Client: The target is a DUF45 domain-containing protein from Chloroflexota: MNTIHYSLETNPSDPRVLTLLIHEVKHLQQGLLTALSVYGELEAWQLQFRLYHQKTDEKMHPAVETLLSLPFGWDREVLIQARKLMQEYAGRGYRADLLPLYPLGKEIRFRLLGITPT

The starting minibinder is: MKKVKKKDIKKYNEPPKLISISERLPDGGNLVVVLVGDHHYVYYAKNAEEFLKNIEEDDDDEYFVTIDVPDDDEAFDKLLDELFKAFNLKQ

Computed backbone of the complex, before any changes:
Amino acid sequence: MNTIHYSLETNPSDPRVLTLLIHEVKHLQQGLLTALSVYGELEAWQLQFRLYHQKTDEKMHPAVETLLSLPFGWDREVLIQARKLMQEYAGRGYRADLLPLYPLGKEIRFRLLGITPT
Amino acid sequence: MKKVKKKDIKKYNEPPKLISISERLPDGGNLVVVLVGDHHYVYYAKNAEEFLKNIEEDDDDEYFVTIDVPDDDEAFDKLLDELFKAFNLKQ
């Protein structure tokens, strides 16, 4: 899971492409279960768009601007808001609504035992 | 990070599995992540639907950059710096 091969047929000098690649590289660092969660997506989105804004100085979509202002962590209400903002920006084709808020094992523990991740 | 042709990458006798398709880029394209064995391949697909129809066809002469993704946060930050330098983006 630690190795990625990026095709040079793309234009990696485009900051949109590079920061989106970095989003995917973050998921590999996270591992599969974290990557398949709103928690993991929030981390990857914040990294992607923070770098994009830093490198391009372009104005952000309001949903992205709000998403970057959220504290990254295990606050469930924050993750619910993050999921909503991701869908506002990316549209209905982006199925963040199908992801658990926490990585699946932690989500199950929360729902069955009330244990909040730390 | 090293530049290699696809034919020089270790091959597996496993079919490619679609892992993800990124959000649509402003130019209409997507990044597509495919798993073959334990290797992740990232492609830019100008037309993701067309790309997926041909996912099992190899271009042995296609060039890739191999990226080893560290678990450590300090090493990850250094990887990010390397990526920006390697692809000539402004700092």

Consultant: All structures and binding effects here are computed predictions, not laboratory measurements.

Client: The first mutant changes binder Glu62 to Tyr and Leu89 to Glu. What happens?

Consultant: Glu62 hydrogen-bonds to target Ser7 beside Glu9; Leu89 touches target Ser13, Pro15 and Leu18. Predicted affinity is lower. Tyr62 only touches target Glu9, and Glu89 finds no lasting partner. These losses probably outweigh any relief of charge repulsion.

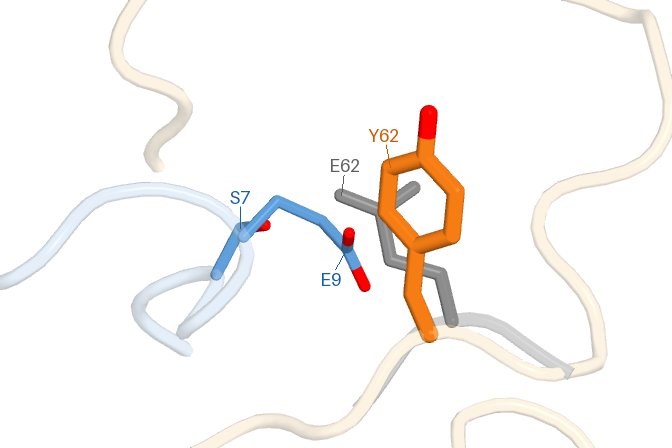
Glu62 to Tyr, old side chain gray and new orange, with target Ser7 and Glu9 in blue. The close-ups each come from a single predicted structure, whose polar contacts are dashed; a bond that most other predictions lack is treated as absent in the text.

Client: What about Tyr44 to His with Asp73 to Tyr?

Consultant: Tyr44 rests against target Thr10, and Asp73 hydrogen-bonds to target Gln29. The pair is predicted to destabilize the complex greatly. No reliable arrangement emerges to show why.

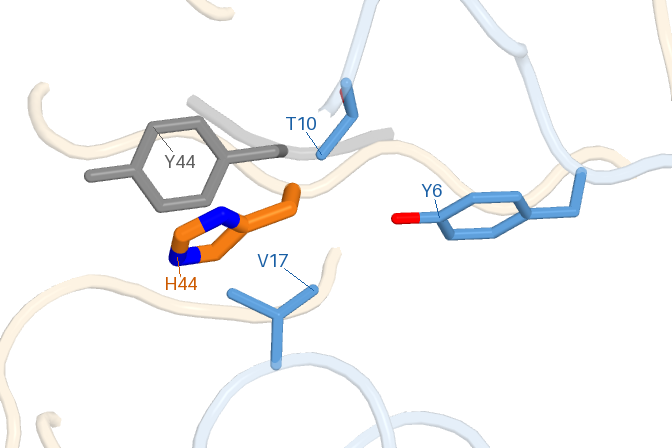
Tyr44 to His, near target Tyr6, Thr10 and Val17.

Client: Asp73 to Gln, Phe76 to Ile and Leu89 to Phe?

Consultant: Asp73 bonds to target Gln29, helical Phe76 covers target Val25, Lys26, Gln29 and Leu47, and Leu89 meets target Leu18. Predicted affinity is far lower. The binder's placement is uncertain, leaving the cause open.

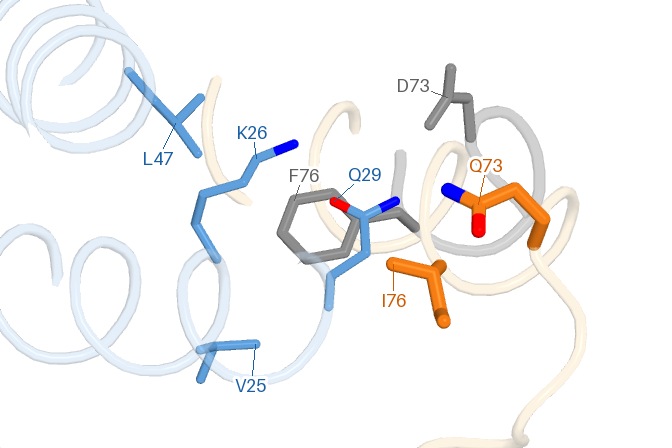
Phe76 to Ile and Asp73 to Gln, overlaid on the reference pose by target Val25, Lys26, Gln29 and Leu47.

Client: Glu23 to Val with Gln91 to Tyr?

Consultant: Both sit in loops: Glu23 touches target Leu20 and hydrogen-bonds to target Gln48, while Gln91 grazes target Lys55. Strong destabilization is predicted. The new contacts are unreliable, though valine's side chain cannot hydrogen-bond.

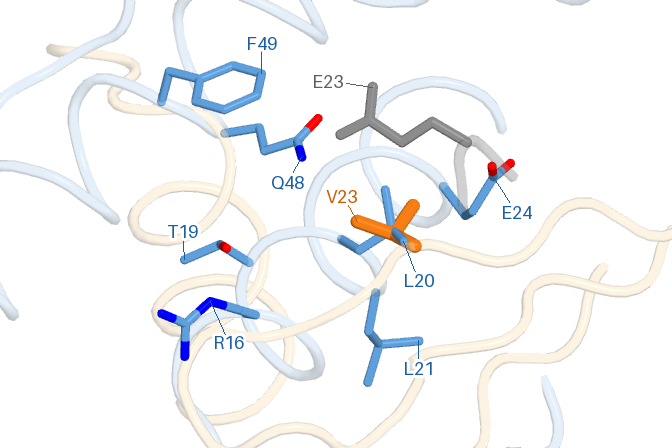
Glu23 to Val, overlaid on the reference pose by target Leu20 and Gln48.

Client: Val69 to Asn and Pro70 to Thr?

Consultant: Val69 pairs its backbone with target Asn2 and nestles against target Val25, Leu28 and Gln29, which Pro70 brushes. Predicted affinity is much lower. Asn69 keeps the pairing but loses target Val25 and Gln29; Thr70 stays peripheral. A polar amide probably suits this greasy patch poorly.

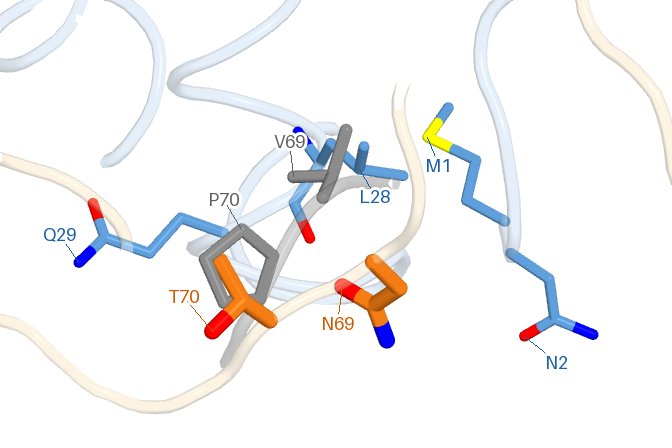
Val69 to Asn and Pro70 to Thr near target Asn2, Leu28 and Gln29, with the old binder overlaid on the new pose.

Client: Tyr44 to Pro plus Phe84 to Met?

Consultant: Tyr44 meets target Thr10; Phe84 spans target Leu18, Ile22, Leu51 and Lys55. This is predicted to destabilize the complex severely. Pro44 keeps its contact, but Met84 loses target Ile22 and Leu51. Proline, lacking a backbone NH, may also disturb its strand.

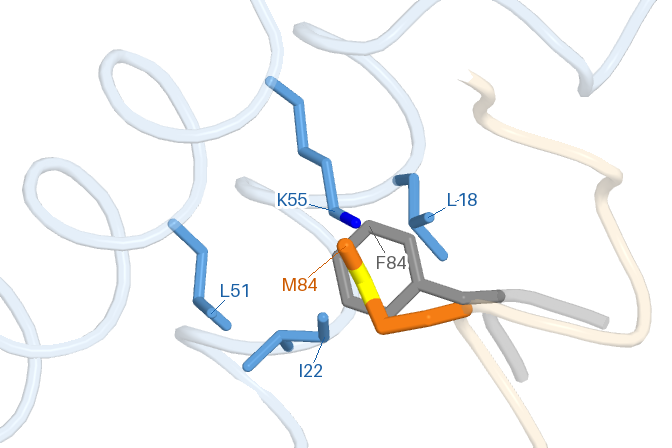
Phe84 to Met, with target Leu18, Ile22, Leu51 and Lys55.

Client: Glu23 to Arg and Leu31 to Ile?

Consultant: Glu23 bonds to target Gln48, and strand residue Leu31 lies on target Leu20 and Leu21. Predicted affinity ends up far lower, with no trustworthy geometry to explain it.

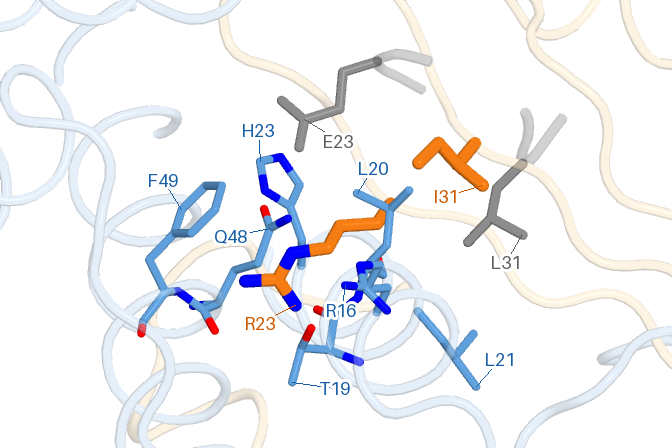
Glu23 to Arg and Leu31 to Ile, overlaid on the reference pose by target Leu20, Leu21 and Gln48.

Client: His40 to Met, Ile67 to Tyr and Pro70 to His?

Consultant: His40 and Ile67 make backbone bonds to target His5 and Ile4 respectively, flanking that strand; Pro70 skims target Gln29. The trio is predicted to destabilize the complex greatly. Crowding is conceivable, but the model cannot place this binder reliably.

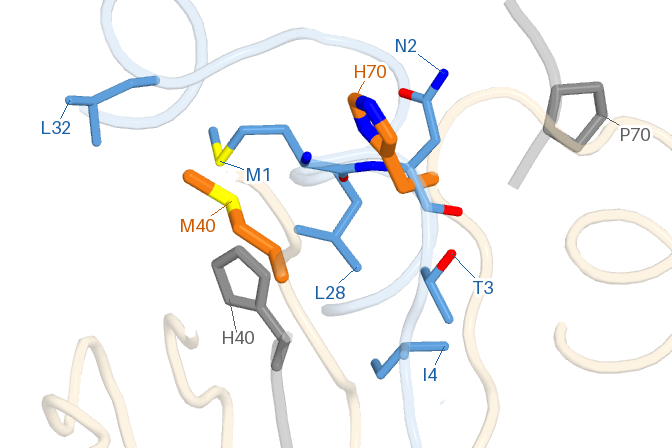
His40 to Met and Pro70 to His, overlaid on the reference pose by target Asn2, Ile4 and Leu28.

Client: Glu23 to Met with Gln91 to Asp?

Consultant: Glu23 contacts target Leu20 and Gln48; Gln91 hardly reaches target Lys55. Predicted affinity is much lower, and the pose is unresolved. Every Glu23 replacement fares this way, suggesting it matters, though none comes alone.

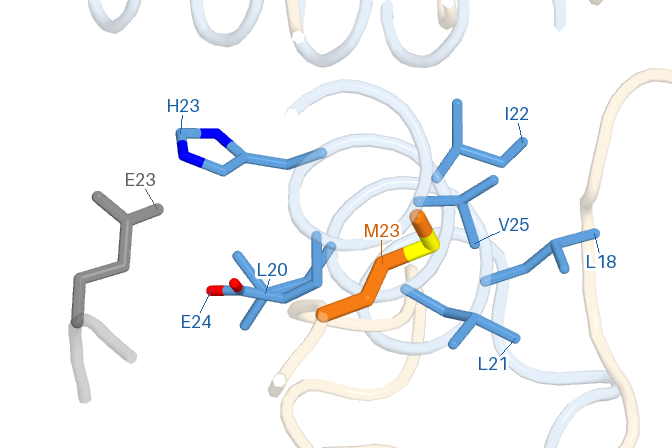
Glu23 to Met, overlaid on the reference pose by target Leu20 and Glu24.

Client: Tyr63 to Asp and Val65 to Leu?

Consultant: These strand residues pair with the backbone of target Leu8 and Tyr6 respectively, and both touch Leu8. The mutations are predicted to stabilize the complex, so this mutant becomes the reference. Those contacts persist, and binder Phe87 now reaches target Leu8. Snugger packing there may be responsible, but neither mutation is isolated.

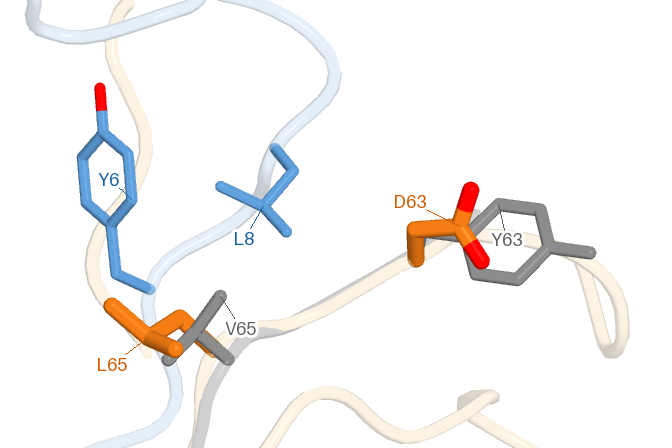
Val65 to Leu and Tyr63 to Asp, with target Tyr6 and Leu8.

Client: From there, Phe76 to Met and Leu89 to Ala?

Consultant: Phe76 covers target Val25, Lys26, Gln29 and Leu47; Leu89 touches target Pro15 and Leu18. Predicted affinity is far lower. Met76 misses target Leu47, Ala89 disengages, and binder Asp73 loses its hydrogen bond. Reduced hydrophobic burial is a likely cause.

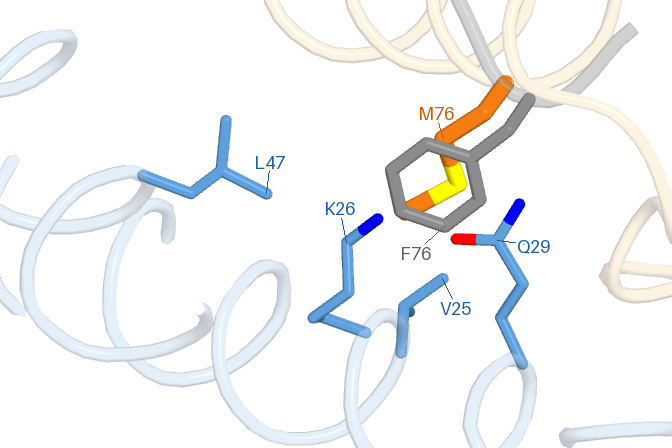
Phe76 to Met, with target Val25, Lys26, Gln29 and Leu47.

Client: Phe76 to Leu, Leu83 to Phe and Gln91 to Trp?

Consultant: Phe76 holds that same patch, Leu83 grazes target Leu18 and Ile22, and Gln91 brushes target Lys55. The set is predicted to destabilize the complex. Phe83 engages target Tyr6, Leu18 and Leu21, and Trp91 leans on target Lys55, but Leu76 touches only target Ile22 and Val25. Added bulk elsewhere apparently cannot replace that ring.

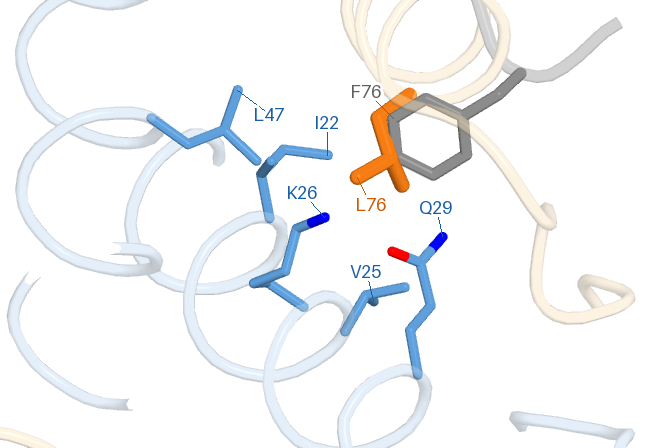
Phe76 to Leu near target Ile22, Val25 and Leu47, with the old binder overlaid on the new pose.

Client: His39 to Tyr, Val42 to Ala and Leu83 to Ile?

Consultant: His39 hydrogen-bonds to target His5, Val42 touches target Ile4, Tyr6 and Leu21, and Leu83 skims target Leu18. Predicted affinity is higher, and all three enter the reference. Tyr39 lies across target Thr3 and His5, Ala42 loses target Leu21 but keeps its backbone bonds, and Ile83 settles on target Leu18. Binder Ser20 gains a hydrogen bond to target Glu24, and binder Leu31 reaches target Tyr6. Together they may allow a closer fit.

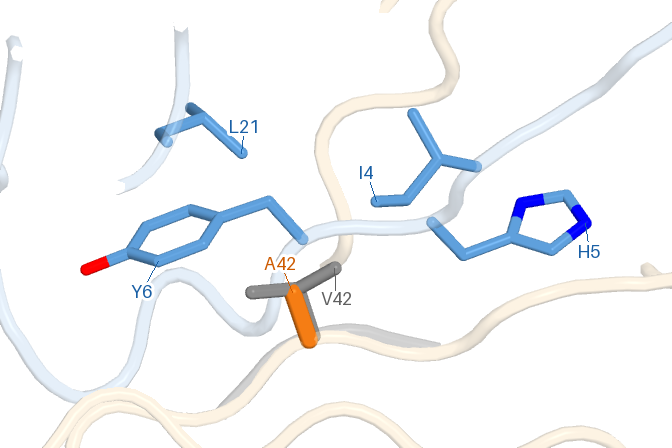
Val42 to Ala, with target Ile4, His5, Tyr6 and Leu21.

Client: Leu80 to Gln and Ile83 to Ala?

Consultant: On the binder's helix, Leu80 touches target Ile22 and Leu47, and Ile83 target Leu18. Predicted affinity is lower. Gln80 shifts to target Leu51, while Ala83 keeps its partner. A smaller, more polar helix face probably covers these hydrophobic residues less well.

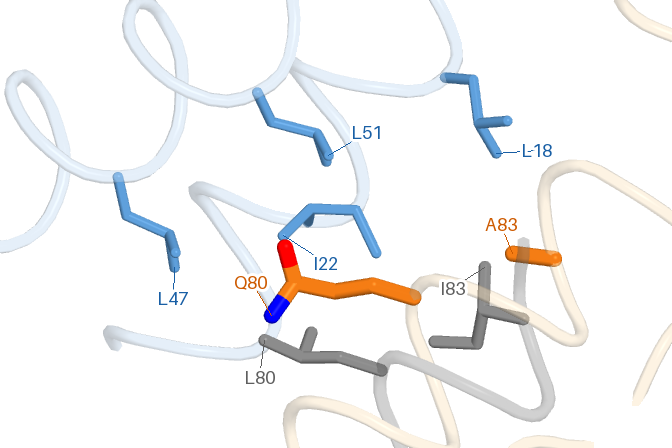
Leu80 to Gln and Ile83 to Ala, with target Leu18, Ile22, Leu47 and Leu51.

Client: His40 to Ser with Asn88 to Gln?

Consultant: His40 pairs with target Thr3 and His5 and touches target Ile4 and Leu28; Asn88 has no regular partner. Predicted affinity is essentially unchanged, so the reference stays. Ser40 loses target Leu28 but retains the backbone bonds, which seem to matter more. Gln88 merely brushes the target.

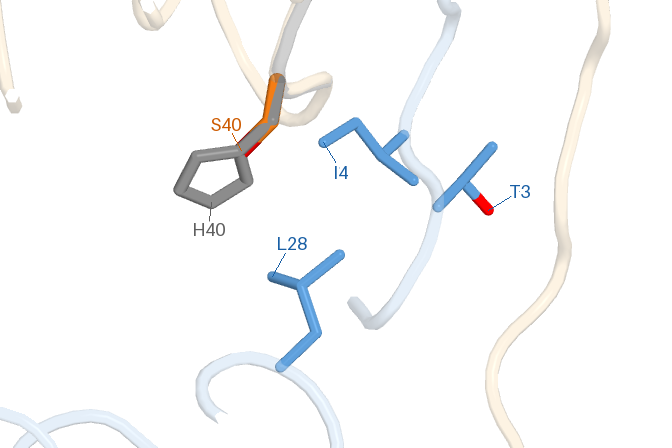
His40 to Ser, with target Thr3, Ile4 and Leu28.

Client: Phe76 to Asp and Gln91 to Ala?

Consultant: Phe76 sits on target Val25, Lys26, Gln29 and Leu47; Gln91 grazes target Lys55. This is predicted to destabilize the complex. Ala91 stays marginal. Asp76 forms a salt bridge with target Lys26, but lost packing and repulsion from target Glu43 plausibly outweigh it.

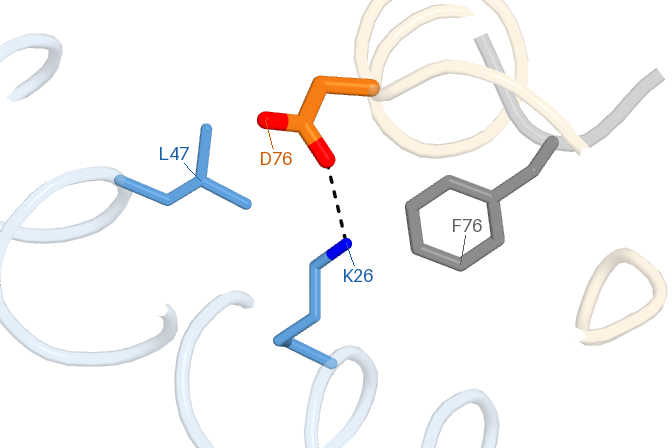
Phe76 to Asp near target Lys26 and Leu47, with the old binder overlaid on the new pose.

Client: Tyr39 to Phe, Glu62 to Gln and Phe84 to Lys?

Consultant: Tyr39 covers target Thr3 and His5, Glu62 bonds to target Ser7 near Glu9, and Phe84 spans target Leu18, Ile22, Leu51 and Lys55. Predicted affinity is about level, and the reference stands. Phe39 keeps its contacts, Gln62 sheds both bond and repulsion, and Lys84 retains only target Leu51. New contacts from binder Tyr44 to target Thr10 and Pro12 may compensate.

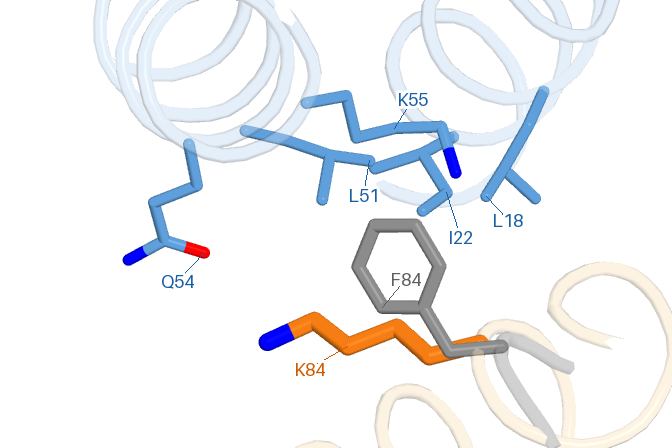
Phe84 to Lys, with target Leu18, Ile22, Leu51 and Lys55.

Client: Leu31 to Tyr, Asp68 to Thr and Asn88 to His?

Consultant: Leu31 contacts target Tyr6, Leu20 and Leu21; Asp68 touches target Met1 and hydrogen-bonds to target Thr3; Asn88 is unengaged. Predicted affinity is far lower. Tyr31 adds target Val17, Thr68 loses the bond, and His88 remains free. The missing bond or an awkwardly bulky ring could be responsible.

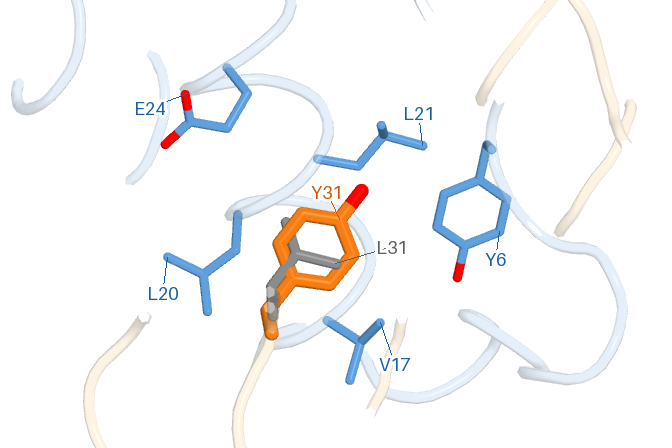
Leu31 to Tyr, with target Tyr6, Val17, Leu20 and Leu21.

Client: Val33 to Lys, Asp38 to Ser and Tyr44 to Phe?

Consultant: Val33 touches target Glu24, Asp38 lacks a stable contact, and Tyr44 meets target Thr10 and Val17. The mutant is predicted to destabilize the complex sharply. Ser38 and Phe44 behave like their predecessors. Lys33 forms a salt bridge with target Glu24, whose hydrogen bond to binder Ser20 disappears. Burying lysine may cost more than the bridge returns.

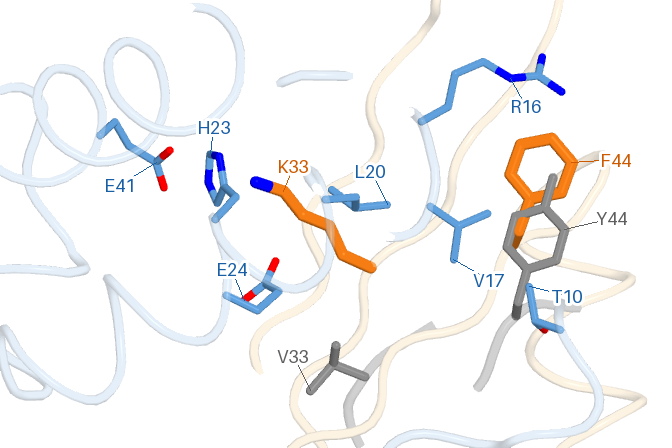
Tyr44 to Phe and Val33 to Lys, with target Thr10, Val17 and Glu24.

Client: Which design is best overall?

Consultant: The one carrying Tyr63 to Asp, Val65 to Leu, His39 to Tyr, Val42 to Ala and Leu83 to Ile, with predicted affinity far higher than at the start: MKKVKKKDIKKYNEPPKLISISERLPDGGNLVVVLVGDYHYAYYAKNAEEFLKNIEEDDDDEDFLTIDVPDDDEAFDKLLDEIFKAFNLKQ

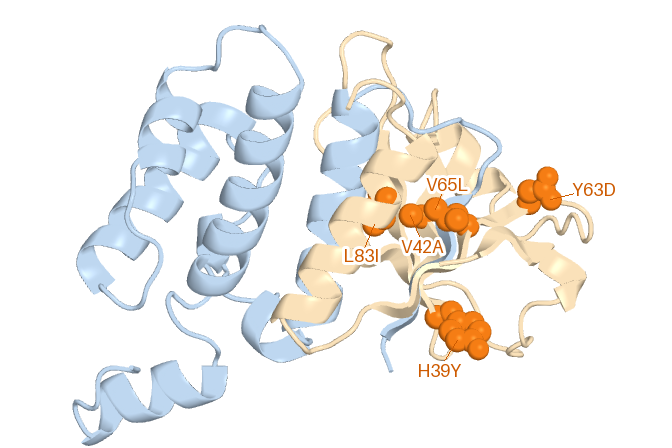
The final complex, target pale blue and binder pale orange, with mutated side chains as orange spheres.

Client: What does this target want from a binder?

Consultant: The predictions favor binder strands at 40–42 and 63–69 pairing along both sides of the target's N-terminal strand. There they favor an aromatic at 39, alanine at 42, aspartate at 63 and 68, leucine at 65 and valine at 69. Against the target's helices, they favor hydrophobic binder residues Leu31, Val33, Phe76, Leu80 and Ile83. Binder positions 40 and 84 appear more tolerant.

They disfavor replacing binder Glu23, Tyr44, Phe76 or Leu89, putting polar groups at 69 or 80, and trading hydrophobic side chains for salt bridges. Since the mutations always come in groups, each single-position preference remains an inference.